Client: The target is a GIY-YIG nuclease family protein from Dependentiae bacterium: MEFYLYILKCNDESYYIGHTENLEKRVSEHNEGLYKCYTFNRRPLKLVYTEKFTSRLEALTAERKIKKWTRQKKERLIMFGWKSFIK

The starting nanobody is: QVQLVESGGGLVQAGGSLRLSCVVSGSISNPYVMGWYRQAPGKQRELVAAILDSGTTDYVDSVKGRFTISKDNAKKTVYLQMNSLKPEDTADYFCNLKIASYLIRQVWGQGTQVTVSS

Co-folded model of the target and the binder:
Amino acid sequence: MEFYLYILKCNDESYYIGHTENLEKRVSEHNEGLYKCYTFNRRPLKLVYTEKFTSRLEALTAERKIKKWTRQKKERLIMFGWKSFIK
Amino acid sequence: QVQLVESGGGLVQAGGSLRLSCVVSGSISNPYVMGWYRQAPGKQRELVAAILDSGTTDYVDSVKGRFTISKDNAKKTVYLQMNSLKPEDTADYFCNLKIASYLIRQVWGQGTQVTVSS
């Protein structure tokens, strides 16, 4: 089973980071307004980054890390990918 | 259908300059990342420079200060200005777009060869 870290670009140019087992469903639910959270008033949302992990813990750990990053570092992730940040 | 056509490669002496162009054809959504990759013989393809739809750019360390990525949205063209070229820059250079919506699509060009002689 695969777990996805994802980044959505909101209509106010901010980024939302999450994880899911089903990217298409999760992105659709955000855009349909099913979640009363950060993204609700910032729709439409665009999927700008995904990364696959083999465990939920790895995806969640990556999510927690990335949420604390500067905008510049998040944008470098979007451009250069996850491998550019691991050794 | 989206197609990318690179041009501007060639043979140049060390210290010289080249400008690569990538013309985007077809009906597309606004791409969110445009980039230039390169691949030298026997090596893996590596991202060299990228530009976001916002205009924010970033580069691999080995080309910072020498290469500049830019775009012209009206002409649907992405450029790579390469200055102070070194023999180590010799590679096939490929344009890449990432198109965002509810999923992510990538489109690759055919490549253009850059050869830098000493």

Where do they meet?

Consultant: Numbering each chain sequentially, CDR2 and the nearby framework cover a target helix bearing E75, R76, M79 and F80. CDR3 follows the target strand from L47 to Y49, and CDR1 reaches target V48 and I78. All structures and binding changes here are computed, not measured.

Client: Binder Y59 hydrogen-bonds through its backbone to target R76, and I104 rests on target L47, V48 and Y49. Y59H+I104F: keep or toss?

Consultant: Toss; predicted binding worsens. H59 loses that bond, F104 finds no steady contact, and binder Y32 and D53 lose contacts too. The ring may fit the strand less well than isoleucine, though either edit could be responsible.

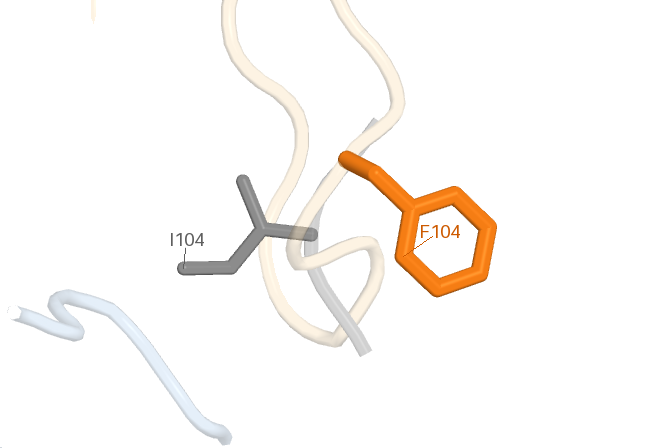
I104F with the old binder laid onto the new pose, old side chain gray and new orange; target residues, otherwise blue, are too distant to be drawn. The close-ups each come from a single predicted structure, whose polar contacts are dashed; the text goes by what most predictions agree on, which may be fewer bonds.

Client: Binder D58 touches target R76, M79 and F80, salt-bridging the arginine, while S101 pairs backbones with target L47. With D58G+S101G, would this be a poorer binder?

Consultant: No, a better one by prediction, and it becomes the running best. G58 only grazes the helix and G101 keeps the backbone bond, while binder V60 reaches target F80 and Y102 reaches target V27 and S28. Either glycine may let its segment settle differently.

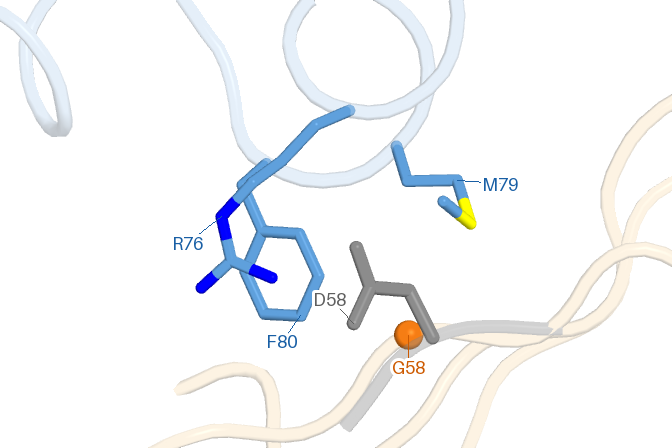
D58G beside target R76, M79 and F80.

Client: Binder Y32 lies against target V48 and I78, and V33 skims target I78 and M79. Does Y32F+V33Q weaken binding?

Consultant: No, it strengthens predicted binding, so both edits carry forward. F32 holds the same partners, Q33 and binder L47 meet target M79, and binder T56 leans on target E75. Dropping the hydroxyl may suit this greasy patch, or glutamine's reach may help.

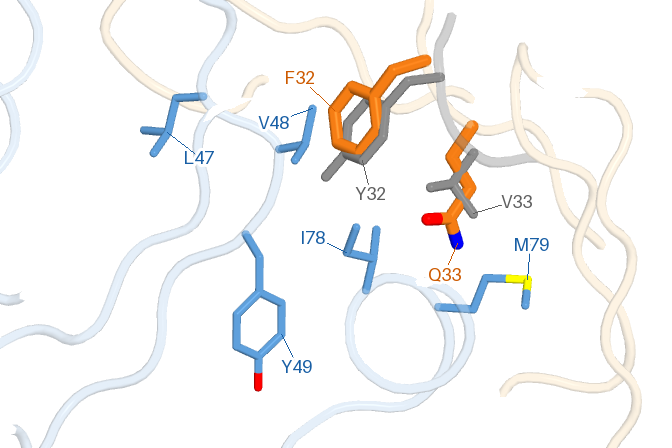
Y32F+V33Q with target L47, V48, Y49, I78 and M79.

Client: Binder F32 now covers target V48 and I78, and S54 hydrogen-bonds to target E75. Suppose F32I+S54D were introduced. What would happen to binding?

Consultant: Little predicted change, so the running best stands. I32 keeps only V48. D54 takes over binder D53's salt bridge to target K9 but sits near acidic target E13 and E75, so gains and losses may cancel.

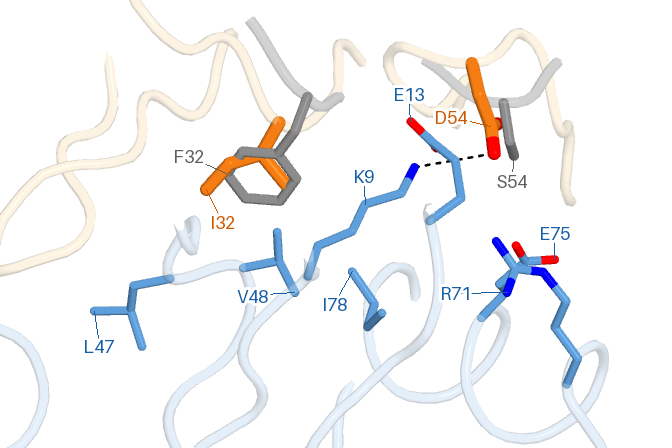
F32I+S54D amid target residues including K9, E13, V48, E75 and I78.

Client: Binder D53 has that bridge to target K9, and Y59 its backbone bond to target R76. D53Q+Y59E: keep or toss?

Consultant: Either; predicted binding holds level, and neither edit is adopted. Both interactions fade, while binder N30 engages target K46 and V60 meets target F80. These contacts may compensate.

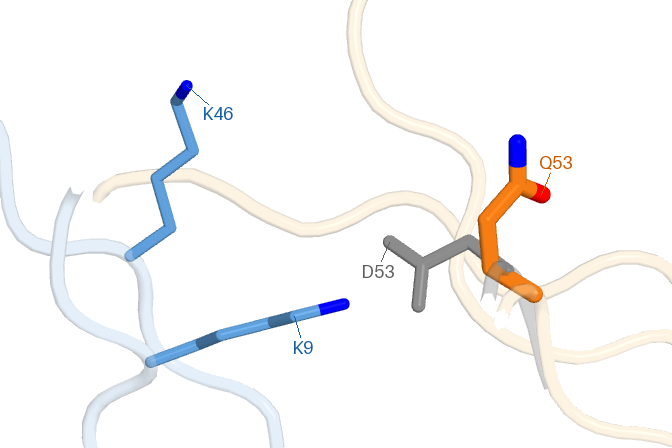
D53Q near target K9 and K46.

Client: Binder N30 only brushes target K46, while A100 sits against it. Would N30F+A100T make a poorer binder?

Consultant: No, it is modelled as about as good, and the running best stays. F30 has no lasting partner. T100 keeps K46 and hydrogen-bonds to target L47's backbone, perhaps merely replacing a bond to water.

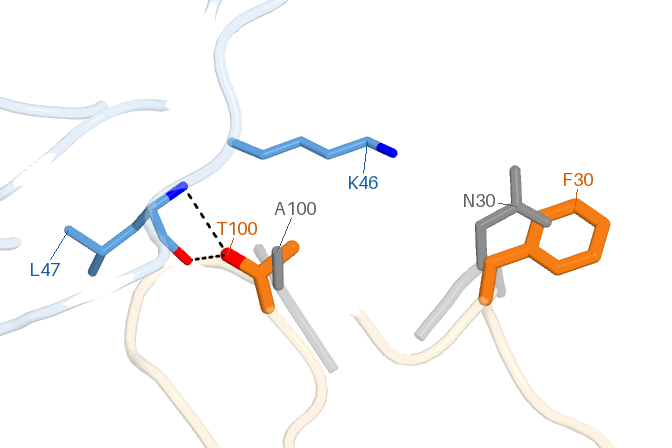
N30F+A100T with target K46 and L47.

Client: Again Y59 bonds to target R76, and A100 touches target K46. Does Y59L+A100V weaken binding?

Consultant: No, computed binding looks unaffected, so nothing carries forward. L59 retains the backbone bond, which needs no tyrosine ring. V100 adds target L47 and V48, and binder D61 salt-bridges target R76. Why these extras bring no gain is unclear.

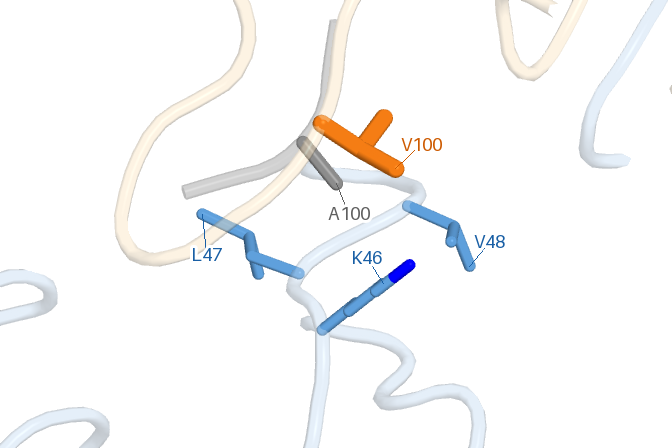
A100V beside target K46, L47 and V48.

Client: Binder A50 rests on target M79, and G58 grazes target R76, M79 and F80. What would A50I+G58E do to binding?

Consultant: It is predicted to weaken sharply, and the candidate is dropped. No reliable pose emerges, so there are no contacts to read. Isoleucine may crowd M79, but I cannot exclude the glutamate.

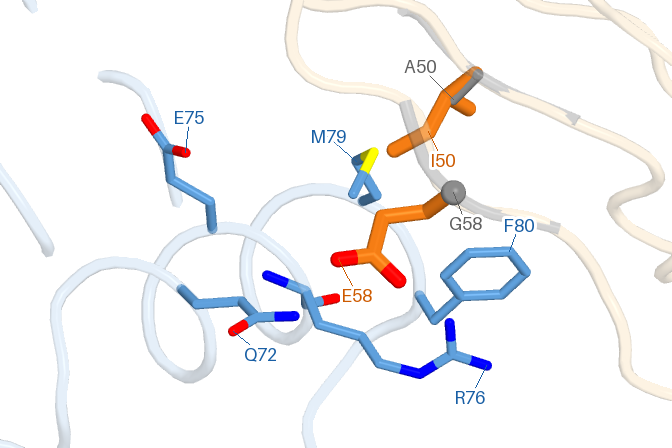
A50I+G58E laid onto the earlier pose, with target Q72, E75, R76, M79 and F80.

Client: Binder F32 spans target V48 and I78, and Y102 lies along target V27, S28 and N31. F32V+Y102H: keep or toss?

Consultant: Either; expected binding is similar, leaving the running best in place. V32 touches only V48, and H102 shifts to target E24. A smaller hydrophobe seems adequate at 32, and 102 looks adaptable.

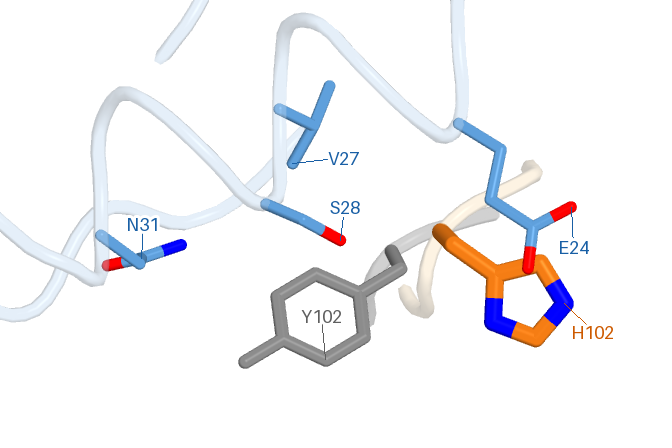
Y102H with target E24, V27, S28 and N31.

Client: Suppose F32L+Y59P replaced that same ring on target V48 and I78, and the residue bonding to target R76. A poorer binder?

Consultant: Yes, far poorer in the prediction, so it is discarded. L32 keeps only V48, P59 loses the bond, and binder Q33 and L47 leave target M79. Since isoleucine and valine are tolerated at 32, I suspect proline distorts the backbone.

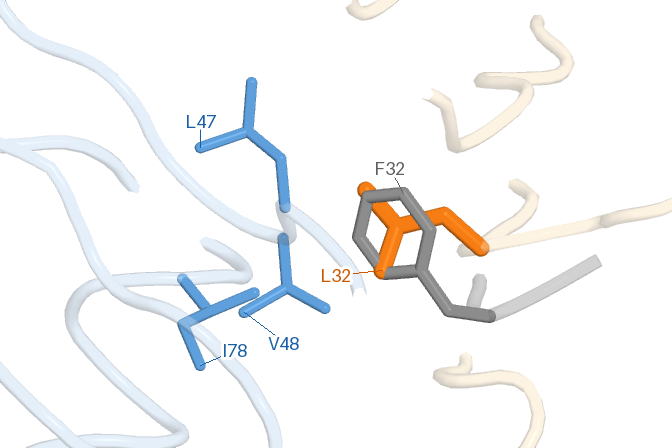
F32L beside target L47, V48 and I78.

Client: Binder I28 has no steady target contact, and G58 hardly reaches the helix. Does I28V+G58D weaken binding?

Consultant: No, it looks unaffected in the model, and the running best holds. V28 stays uninvolved, while D58 regains target M79, F80 and the R76 salt bridge. This hints that S101G drives the earlier gain, though no candidate isolates it.

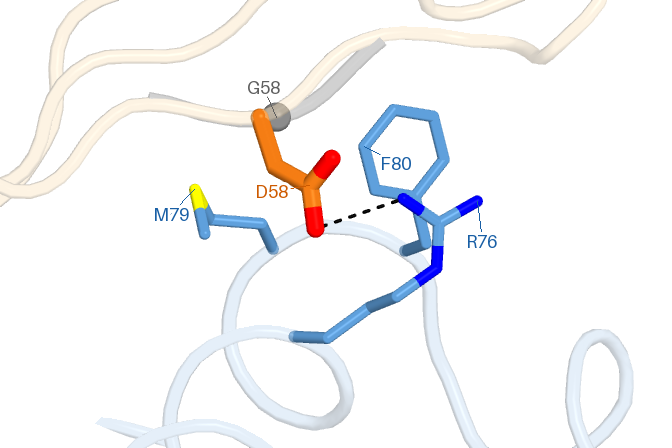
G58D with target R76, M79 and F80.

Client: Binder T57 skims target M79, and Y102 contacts target V27, S28 and N31. If T57H+Y102T were introduced, what would happen?

Consultant: Probably little change in predicted binding, so neither is retained. H57 stays marginal, and T102 meets target E24 and V27. An aromatic ring appears optional at 102.

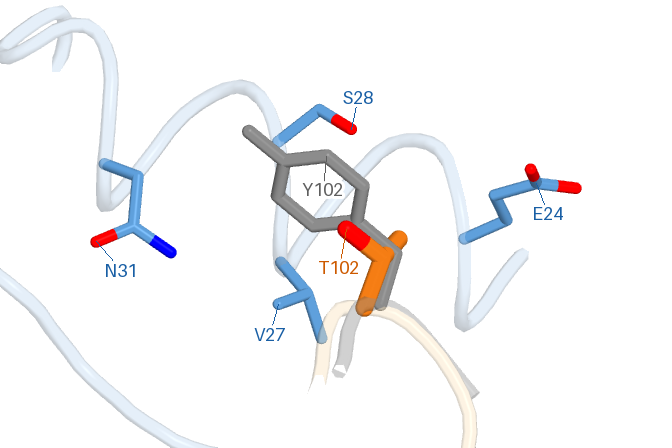
Y102T near target E24, V27, S28 and N31.

Client: Binder L52 nestles against target E75 and M79, and T56 touches and hydrogen-bonds to that glutamate. L52R+T56I: keep or toss?

Consultant: Toss; predicted binding worsens greatly, with no trustworthy pose. Arginine may bring bulk and charge into a snug spot by M79, and isoleucine lacks threonine's bonding hydroxyl. Either could matter.

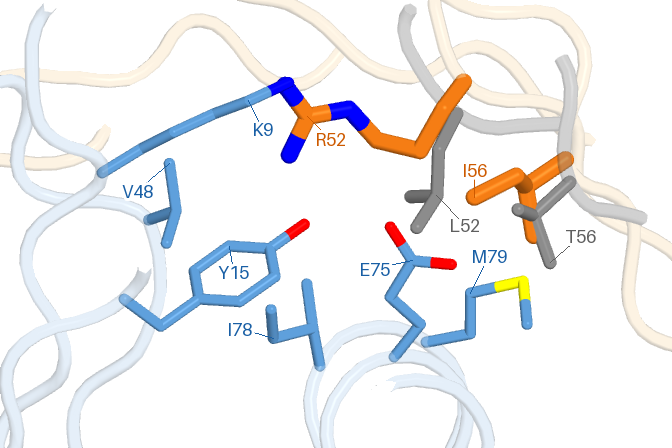
L52R+T56I laid onto the earlier pose, with target K9, Y15, V48, E75, I78 and M79.

Client: Binder A50 touches target M79, while L103 brushes target E24 and L47. With A50V+L103Y, would the binder be poorer?

Consultant: No, about as good by computation, and the running best is unchanged. Y103 stays peripheral. V50 keeps M79, but binder Q33 and L47 lose it, suggesting that room around this methionine is limited.

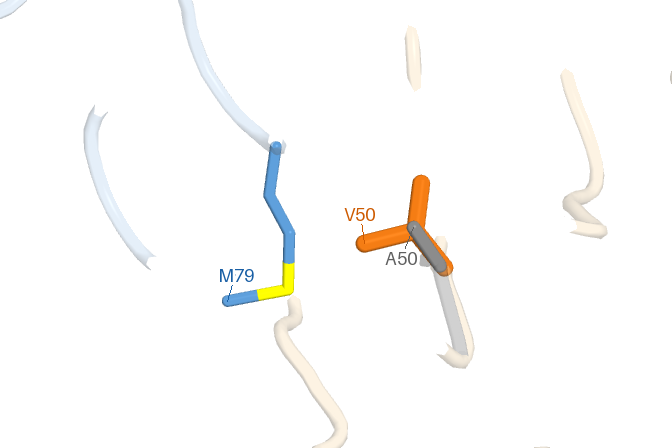
A50V beside target M79.

Client: Binder F32 covers target V48 and I78, and L52 covers target E75 and M79. Does F32G+L52A weaken binding?

Consultant: Yes, severely in the prediction, so it is rejected. G32 makes no steady contact, A52 retains only E75, and binder L47 also leaves M79. Stripping two hydrophobic side chains probably hollows out the interface's centre.

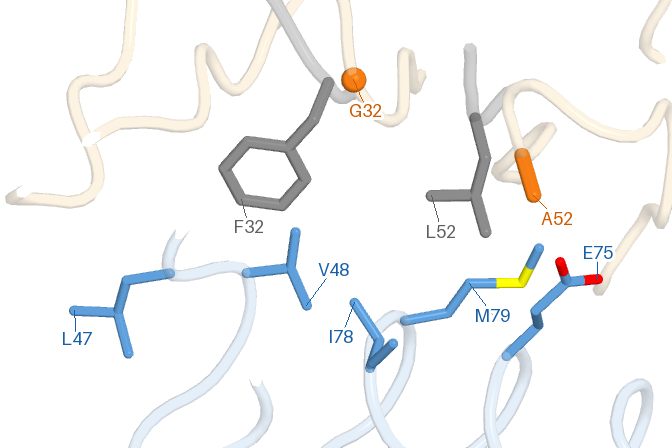
F32G+L52A with target L47, V48, E75, I78 and M79.

Client: Binder Q33 leans on target M79, and G58 grazes target R76, M79 and F80. Suppose Q33A+G58N were introduced. How would binding respond?

Consultant: It is expected to weaken, so both edits are left behind. N58 engages all three and hydrogen-bonds to R76, but A33 loses contact and binder T56 lets go of target E75. With similarly sized aspartate tolerated at 58, Q33A seems the likelier cause.

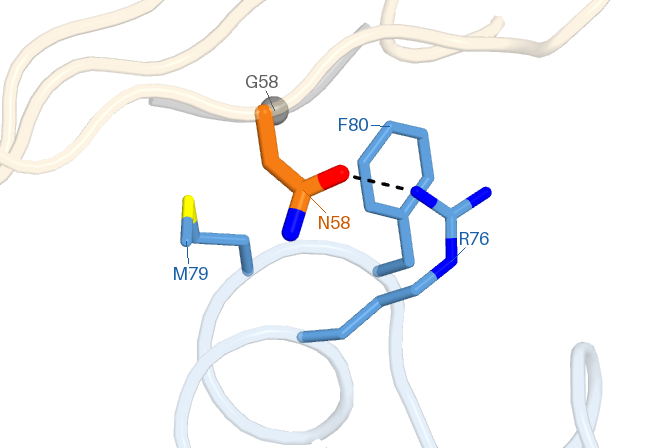
G58N beside target R76, M79 and F80.

Client: Binder S54 hydrogen-bonds to target E75, and L103 lightly touches target E24 and L47. S54R+L103E: keep or toss?

Consultant: Keep; predicted binding improves, giving a new running best. R54 lies against target E13, binder F32 adds target K9, and E103 stays marginal. Arginine may suit the acidic neighbourhood despite target R71 nearby, though the two edits cannot be separated.

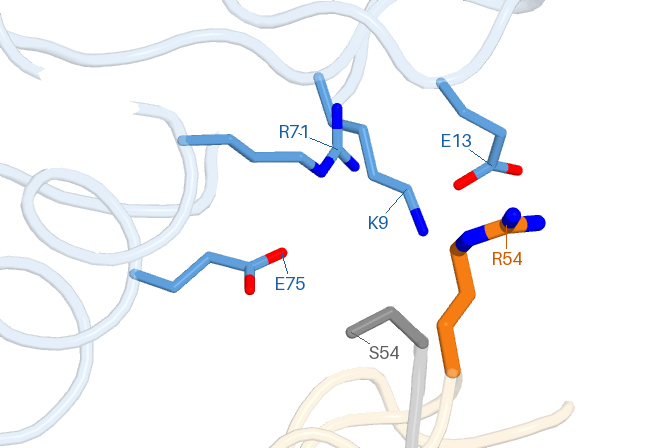
S54R among target K9, E13, R71 and E75.

Client: Binder G58 still skims target R76, M79 and F80, and Y102 rests on target V27, S28 and N31. Would G58P+Y102F make a poorer binder?

Consultant: Yes, a much poorer one is predicted, without a dependable pose, so it is set aside. Because 102 accepts histidine and threonine, proline's rigid backbone is the likelier problem.

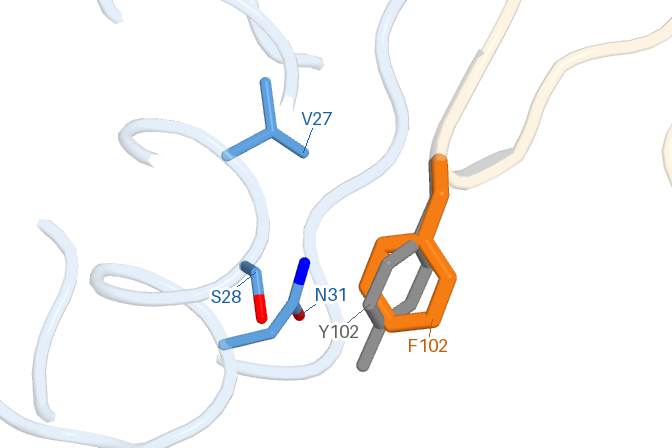
Y102F with target V27, S28 and N31.

Client: Which design is best overall?

Consultant: The one carrying Y32F+V33Q+S54R+D58G+S101G+L103E. It is predicted to bind far better than the start, with a confidently modelled interface: QVQLVESGGGLVQAGGSLRLSCVVSGSISNPFQMGWYRQAPGKQRELVAAILDRGTTGYVDSVKGRFTISKDNAKKTVYLQMNSLKPEDTADYFCNLKIAGYEIRQVWGQGTQVTVSS

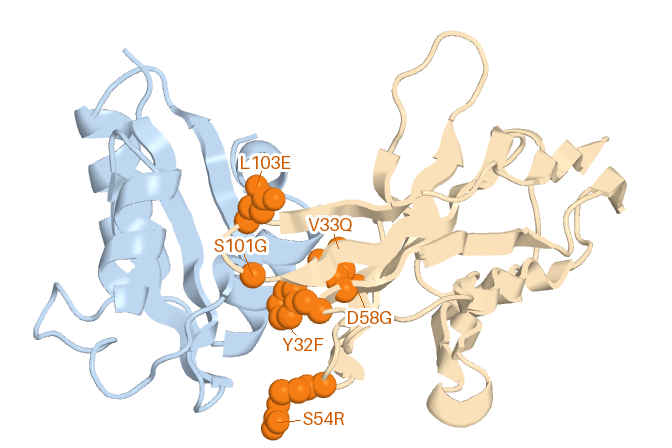
The final complex, target pale blue and binder pale orange, with side chains changed from the start as orange spheres.

Client: So what does this target want from a binder?

Consultant: The predictions favor a close hydrophobic fit over target V48, I78, M79 and F80. On the binder, that means a hydrophobe such as phenylalanine at 32, leucines at 47 and 52, a small residue at 50, and glutamine's reach at 33. Along the target strand, binder G101 pairs backbones with target L47, and binder I104 supplies aliphatic packing.

Around that centre, they favor binder T56 bonding to target E75 and, tentatively, R54 beside target E13. Binder D53's bridge to target K9 looks replaceable, positions 100, 102 and 103 are permissive, and extra contacts often bring no predicted gain. The edits come in pairs, so blame is inferred, but the predictions argue against proline at binder 58 or 59, bulk at 50, arginine at 52, a ring at 104, and stripping 32 and 52 together.